Designing an antibody against the ClpS adapter

A methionine sits where a short polar loop runs into a helix, offering a binder both a hydrophobic side chain and a backbone to hydrogen bond with. It belongs to our target, the ATP-dependent Clp protease adapter protein ClpS from a Nitrospirota bacterium. All the structures and effects we discuss are a model's predictions, plausible but never measured.

Here is the target: MAAITLPDTSFETVGGFREDLAPLYNVVFHNDDATTMEFVVFILVSLYQHEIDSAVRLMYEVHSTGAAVVATLPLEVAELKKDQTHAAARSKRYPLTCTIEPA

And here is the starting antibody Fv: VH: EVQLVESGGGLVQPGGSLRLSCAASGFTFSSYDMSWVRQAPGKGPEWVANIDKDGDETHYVDSVKGRFTISRDNAKNSLYLQMNSLRAEDTAVYYCARLSKKSPVMEYWGQGTLVTVSS VL: DIQMTQSPSSLSASVGDRVTVTCRASEFIIIFVNWYQQKPGKAPKVLIYAAKFLQSGVPSRFSGSGSGTDFTLTISSLQPEDFATYYCQQTDDAPPTFGQGTKLEIK

Here is the predicted structure of the unmutated complex.
Amino acid sequence: MAAITLPDTSFETVGGFREDLAPLYNVVFHNDDATTMEFVVFILVSLYQHEIDSAVRLMYEVHSTGAAVVATLPLEVAELKKDQTHAAARSKRYPLTCTIEPA
Amino acid sequence: EVQLVESGGGLVQPGGSLRLSCAASGFTFSSYDMSWVRQAPGKGPEWVANIDKDGDETHYVDSVKGRFTISRDNAKNSLYLQMNSLRAEDTAVYYCARLSKKSPVMEYWGQGTLVTVSS
Amino acid sequence: DIQMTQSPSSLSASVGDRVTVTCRASEFIIIFVNWYQQKPGKAPKVLIYAAKFLQSGVPSRFSGSGSGTDFTLTISSLQPEDFATYYCQQTDDAPPTFGQGTKLEIK
Repeated sequence: MAAITLPDTSFETVGGFREDLAPLYNVVFHNDDATTMEFVVFILVSLYQHEIDSAVRLMYEVHSTGAAVVATLPLEVAELKKDQTHAAARSKRYPLTCTIEPA
Repeated sequence: EVQLVESGGGLVQPGGSLRLSCAASGFTFSSYDMSWVRQAPGKGPEWVANIDKDGDETHYVDSVKGRFTISRDNAKNSLYLQMNSLRAEDTAVYYCARLSKKSPVMEYWGQGTLVTVSS
Repeated sequence: DIQMTQSPSSLSASVGDRVTVTCRASEFIIIFVNWYQQKPGKAPKVLIYAAKFLQSGVPSRFSGSGSGTDFTLTISSLQPEDFATYYCQQTDDAPPTFGQGTKLEIK
């Protein structure tokens, strides 16, 4: 990657070149035959901080279309959320699966 | 084919007791939560009780608490409702129902058994 | 307890008509409203769950919609076998409660 010298005031800019280009990843929930609709809404609110209305909309999308993007995050955060989602689901013996893909 | 067959209904006097049974077939009974729902003549259905798939958790409508006991025997594919201290307002057709794994909906219902509480 | 009030209590319609039945909840419902069909002498049969999802094996002429306190069941083109009583049910909060029913009769 070529080094780019920022003009005049760029020295004062925290986060510069690397922070502006951080790649984002989608966290995708997938439908299954055993995870309850209520649990999906609970996870979207408690772990992903969705409001009730958006969590219900996303749950409907997962159920009706088979999958939904529930968050778009930097890779490290997306992987943490994926692991937390799977851990919470498996503690209740639900097969809920989420995956990560480039945004 | 999912089948639920209720039995044990009949005529009983106030204060009496009756035990309803529901024979399940055509599915893995031990994998599903079950419910009793009743319907008085000319009225809509009323939920009575739920039991989870393992028999560990039960819930009742307030009007029957302390009088009715829901139970199951997974080895016999059977659901039960023990009804004690019966009252005239308990008169209804009683249905057993299988709950969905995904949503709290009564997916399948039996044919019902009539309970009449009258002197 | 959440009360479910259906309207109309009865209606008459002809084969081929578009029919709507409404259900109003006494409190806000987040996701769980079900619709059942019941014919005389028979147990109820589920048509719609979670407000809008069609139960497996139910004809596509049935649909559900609504949110909050107002919910609707629609039959897009009425068939002879659709003359029955229809019930809504909330399962969002305990105890689960049914509406009083809407009787759909042949005109």

Antibody residues carry HC or LC, for heavy or light chain, and residues without a prefix are the target's. Each chain is numbered sequentially.

Our methionine is M37. At the start, LC F32, LC Y49, LC A50 and LC F53 surround it, while HC K102 lies along the loop from N31 to T35. We compare each design with the best so far, which we call the reference.

We begin in CDR-L2 with LC K52→Q, and predicted affinity is essentially unchanged. The lysine rests against Y60, whereas glutamine only grazes it, so this contact seems to count for little. We keep the starting reference.

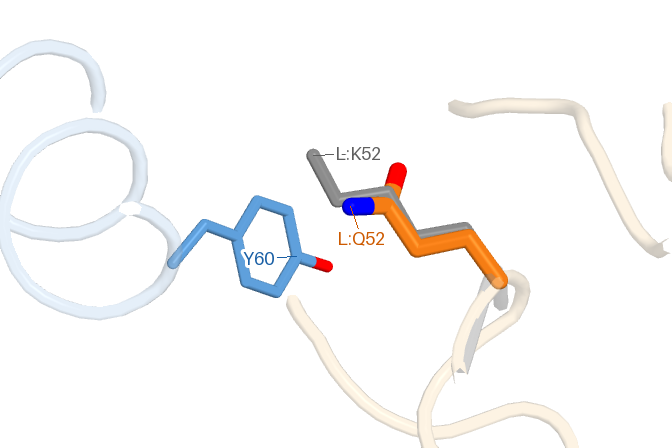
LC K52→Q beside Y60, with the old side chain in gray, the new in orange and the target in blue. Only one of the repeated predictions is pictured each time, with dashes for its possible hydrogen bonds; the text follows the consensus of the predictions, so the two can differ.

HC K102→G, in CDR-H3, is predicted to destabilize the complex severely. The lysine hydrogen bonds to N31 and the backbones of D32 and T35, lies against D33 through T35, and pairs its backbone with that of M37. With glycine, the model cannot place the antibody reliably. An amino group on a long, flexible stalk suits a loop lined with oxygen atoms, and losing it probably removes an anchor.

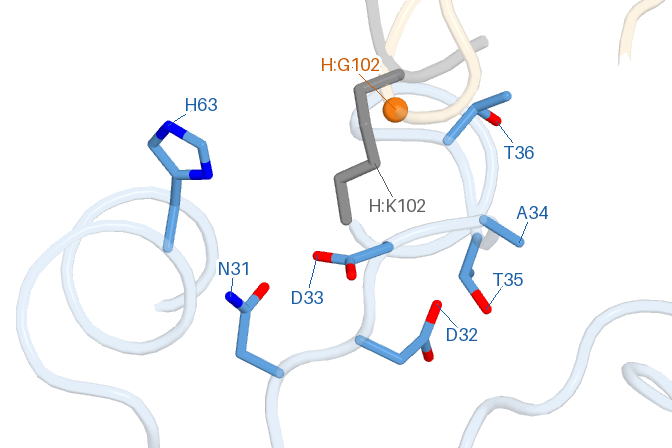
HC K102→G with target residues N31 through T36 and H63.

With LC F32→W and LC A50→F together, predicted affinity falls. Both original residues touch M37, and LC F32, in CDR-L1, also meets E38. Two larger side chains may crowd the methionine, but we have no dependable structure and cannot blame either alone.

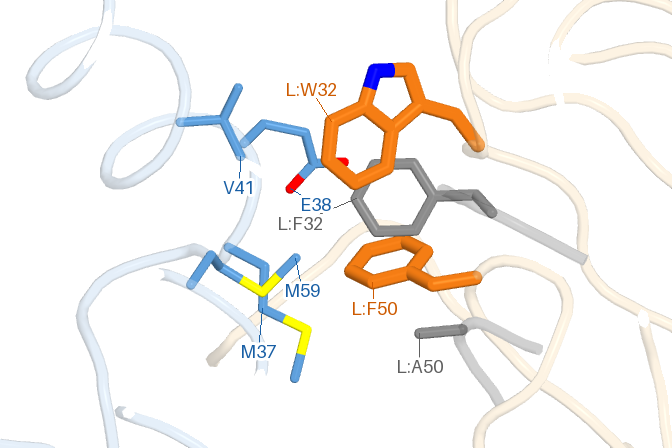
LC F32→W and LC A50→F near M37, E38, V41 and M59.

LC F53→L, in CDR-L2, is expected to enhance affinity greatly. Leucine touches the same residues as phenylalanine: M37, Y60 and H63. Around it, hydrogen bonds form from the LC A50 backbone to Y60 and from HC S103 to E38. Some contacts go, including the bond from LC Y49 to H63 and the packing of LC A50 against M37. Perhaps the smaller hydrophobic side chain lets the loop settle more comfortably against the helices. This becomes the reference.

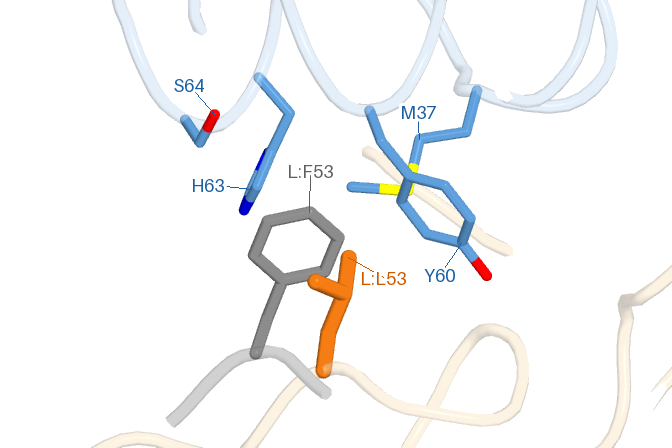
LC F53→L among M37, Y60, H63 and S64.

Back in CDR-H3, we take HC S103→W with HC P104→H, and predicted affinity falls sharply. Tryptophan trades the serine's hydrogen bond to E38 for packing against M37, M59 and H63. Histidine keeps the proline's contact with E38 and adds a hydrogen bond. Meanwhile, HC K102 loses its bond to T35, HC D54 its salt bridge to R93, and LC Y49 its contact with M37. The added bulk may displace more useful interactions than it makes.

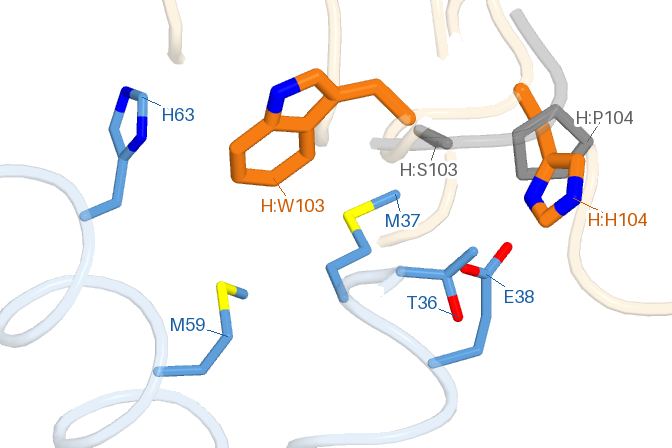
HC S103→W and HC P104→H with M37, E38, M59 and H63.

LC K52→Q returns, now next to the leucine, and predicted affinity holds steady. Both side chains lie against Y60, which suggests that the charge is dispensable. The lysine stays.

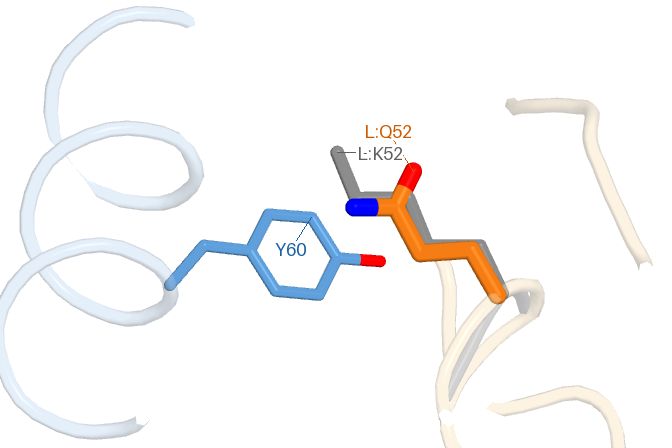
LC K52→Q next to Y60.

The pair HC S100→N and LC D92→H is predicted to stabilize the complex. HC position 100, in CDR-H3, makes no lasting target contact either way. In CDR-L3, histidine brushes E38, where aspartate had no steady partner. HC K102 gains a hydrogen bond to H63 and LC F28 meets I52, although the HC links to R93, the T35 backbone and E38 that we saw earlier are lost. Removing a negative charge near E38 could help, but neither replacement is tested alone. Both enter the reference.

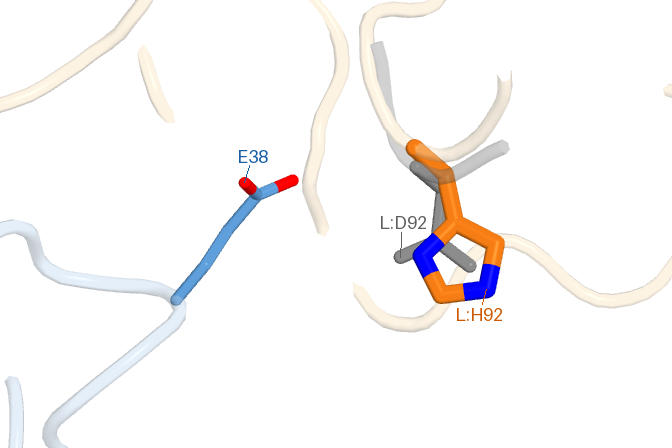
LC D92→H beside E38.

For HC K53→Y with LC L53→F, predicted affinity is much lower. In CDR-H2, tyrosine reaches R93, which the lysine did not, and HC D52 and HC D54 form salt bridges there. Phenylalanine keeps the leucine's partners, but the LC A50 bond to Y60 disappears, and HC K102 swaps H63 for the T35 backbone. Our earlier result makes the phenylalanine a suspect, though the tyrosine may contribute.

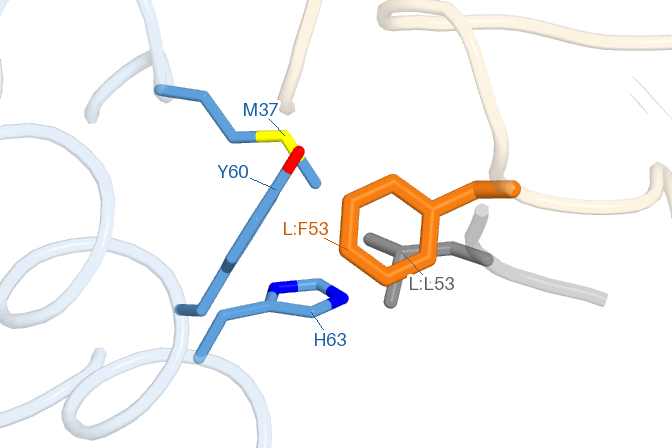
LC L53→F with M37, Y60 and H63.

Combining HC K102→Y with LC F32→M is expected to reduce affinity drastically. We give up both the amino group that bonds to the target loop and the ring that covers M37 and E38. No trustworthy arrangement emerges, so we cannot say what the new side chains do.

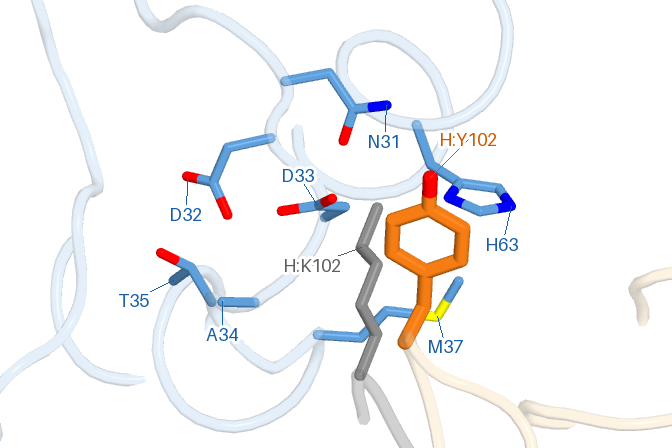
HC K102→Y with N31 through T35, M37 and H63.

With LC T91→L, in CDR-L3, predicted affinity is lower. Either side chain only skims E38, and HC D54 even regains its salt bridge to R93. The contacts do not explain this loss.

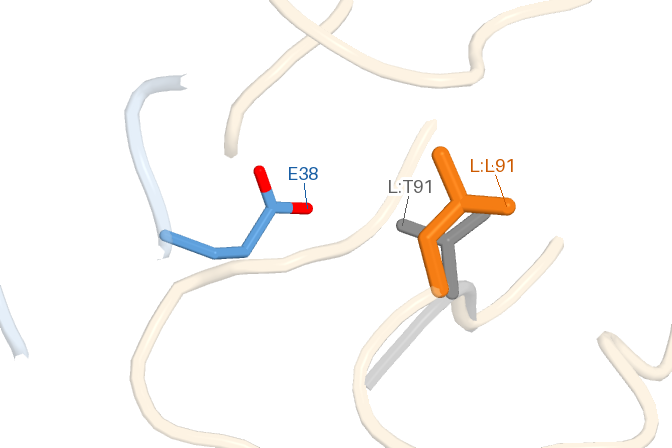
LC T91→L near E38.

Introducing two lysines, HC D54→K and LC Y49→K, is predicted to destabilize the complex. The first puts a positive charge near R93, where the reference's aspartate has no steady contact. The second, in the framework, takes a ring off M37 and finds no partner of its own. Repulsion, lost packing or both could be responsible.

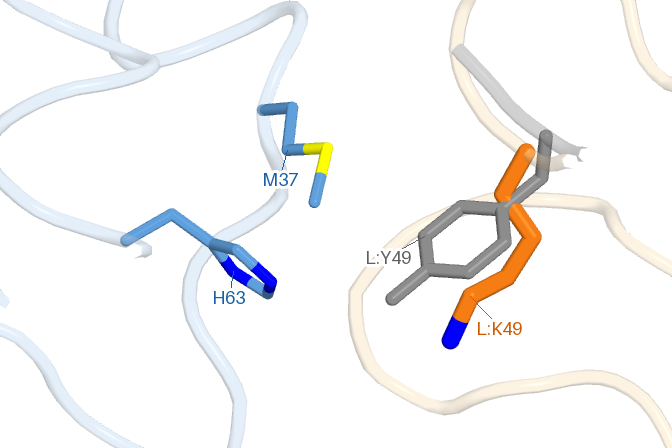
LC Y49→K near M37 and H63.

Now consider HC K102→R with LC L53→N, where predicted affinity falls steeply. Arginine keeps most of the lysine's loop contacts, bonding to the T35 backbone in place of H63. Asparagine hydrogen bonds to Y60 but gives up the leucine's packing. The antibody shifts, gaining HC salt bridges to R93 while LC F32 leaves M37 and LC A50 and LC K52 leave Y60. A polar residue may suit this hydrophobic patch poorly, or the broader arginine may force the shift.

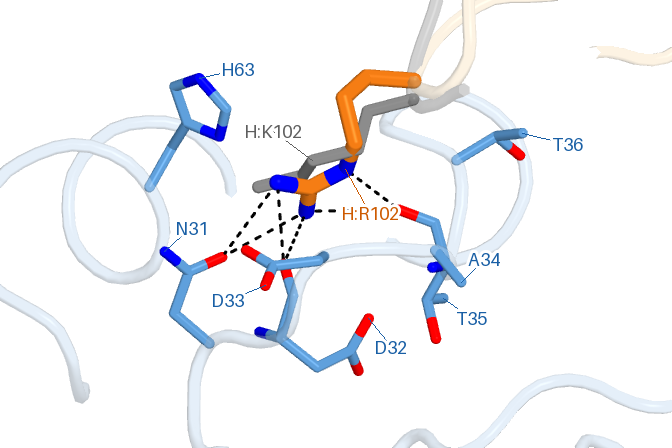
HC K102→R alongside N31 through T36 and H63.

With HC K53→P and HC P104→K, predicted affinity rises. HC position 53 stays out of steady contact, and the new CDR-H3 lysine just reaches T36, where proline had no lasting partner. HC K102 picks up A34, while LC L53 slips off M37. These small changes explain little. Proline restricts the backbone, so either loop may change its shape or flexibility. We carry both replacements into the reference.

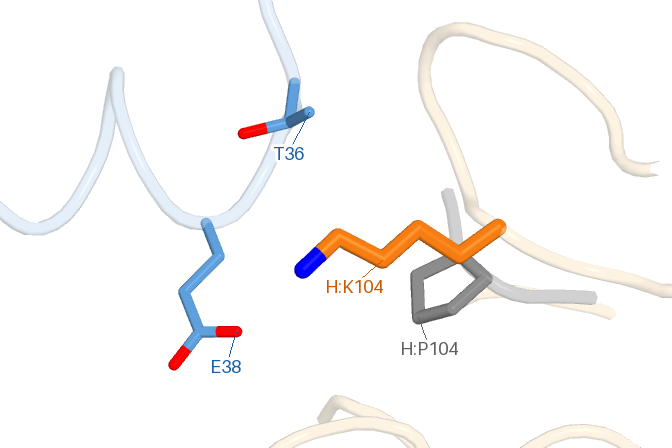
HC P104→K near T36 and E38.

LC Y49→E with LC H92→Y leaves predicted affinity about level. In the current reference, LC Y49 touches M37 and hydrogen bonds to H63, and LC H92 hydrogen bonds to E38. Glutamate hardly reaches M37 or H63, the new tyrosine leans on E38, and HC S103 moves against M37. Those two hydrogen bonds appear dispensable, or new packing makes up for them. The reference stands.

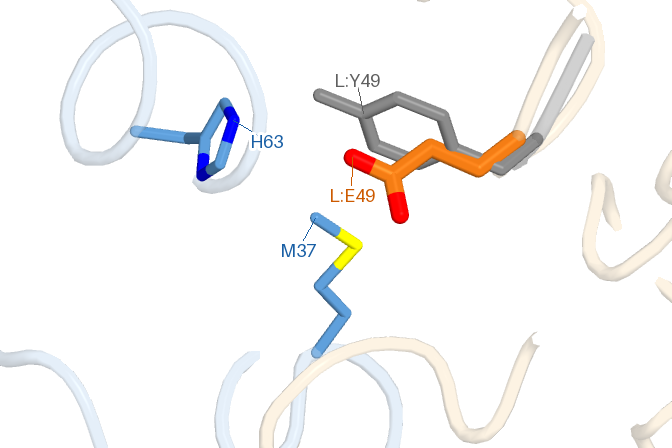
LC Y49→E beside M37 and H63.

The reversal LC L53→F, by itself, is expected to reduce affinity. Leucine here touches only Y60, whereas phenylalanine also reaches M37 and H63, and LC A50 returns to M37. So we get more contacts and a poorer result, suggesting that fit matters more here than the amount of surface touched.

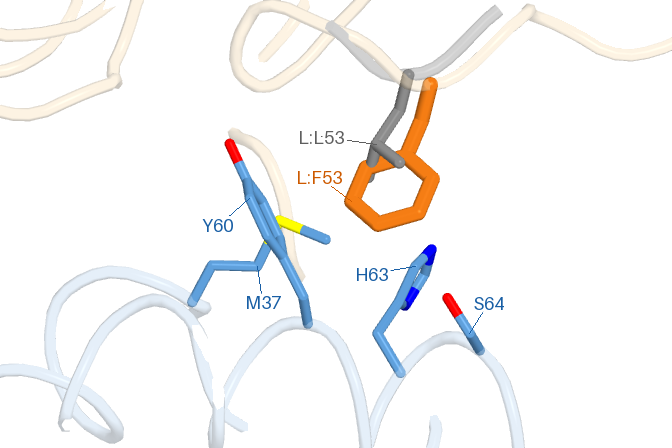
LC L53→F among M37, Y60, H63 and S64.

HC K104→R with LC F32→K is predicted to destabilize the complex greatly. HC K104 only grazes T36, while LC F32 covers M37, E38 and V41. The model finds no reliable placement for the variant. A charge against methionine and valine is the likelier cause, but the pair does not establish that.

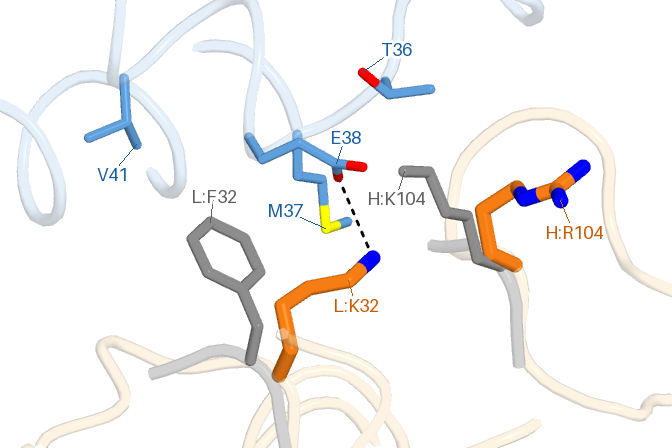
LC F32→K and HC K104→R with T36, M37, E38 and V41.

For HC K102→Y alone, predicted affinity is far lower. Tyrosine keeps the backbone pairing with M37 and a hydrogen bond to H63, and lies against T35, M37 and H63. It loses the lysine's bonds to N31 and the D32 backbone, along with the contacts to D33 and A34. Aromatic packing apparently cannot stand in for an amino group in this loop.

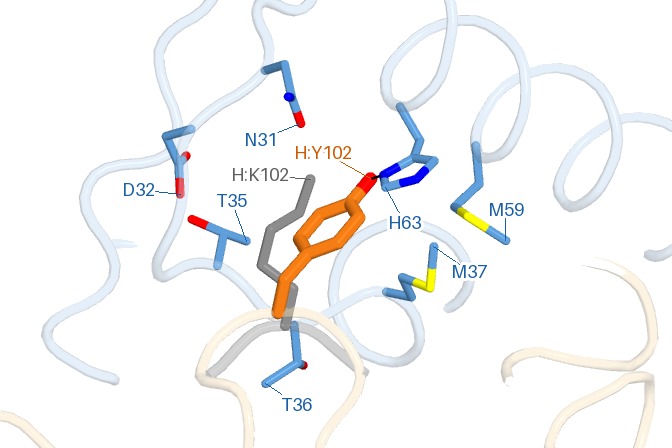
HC K102→Y with N31, D32, T35, M37 and H63.

The best design overall thus carries LC F53→L, LC D92→H, HC S100→N, HC K53→P and HC P104→K, and its predicted affinity is far higher than at the start. The model is confident about its interface.

Here is its sequence: VH: EVQLVESGGGLVQPGGSLRLSCAASGFTFSSYDMSWVRQAPGKGPEWVANIDPDGDETHYVDSVKGRFTISRDNAKNSLYLQMNSLRAEDTAVYYCARLNKKSKVMEYWGQGTLVTVSS VL: DIQMTQSPSSLSASVGDRVTVTCRASEFIIIFVNWYQQKPGKAPKVLIYAAKLLQSGVPSRFSGSGSGTDFTLTISSLQPEDFATYYCQQTHDAPPTFGQGTKLEIK

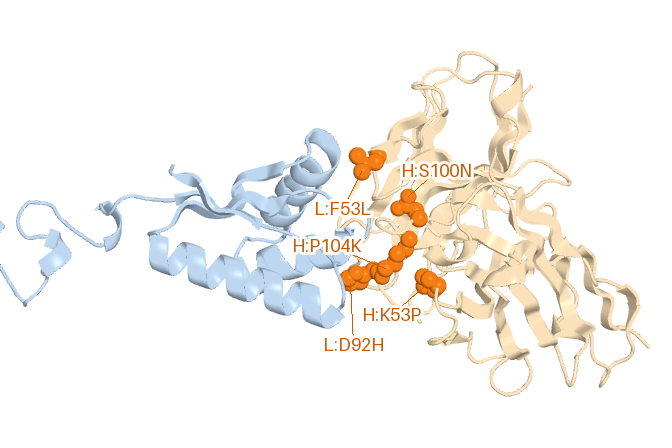
The final complex, with the target in pale blue, the antibody in pale orange and the side chains that differ from the start as orange spheres.

So what does this target want? The predictions favor a lysine at HC 102, bonding to N31, H63 and the D32 backbone. They favor leucine over phenylalanine at LC 53, against Y60. They also support keeping phenylalanine at LC 32, over M37, E38 and V41, although it is only ever replaced alongside another residue. LC F28 and LC I31 extend the hydrophobic contact to I52, V56 and Y60. Histidine at LC 92 with asparagine at HC 100 is favored as a pair, as is proline at HC 53 with lysine at HC 104. There is room for glutamine at LC 52, and for glutamate at LC 49 together with tyrosine at LC 92.

The predictions argue against glycine or tyrosine at HC 102 and leucine at LC 91. From paired replacements, they also caution against crowding M37 with large rings, putting lysine in place of the aromatics around it, and bringing positive charge near R93. Extra contacts, even salt bridges to R93, are not expected to make up for a disturbed fit around the methionine and its loop.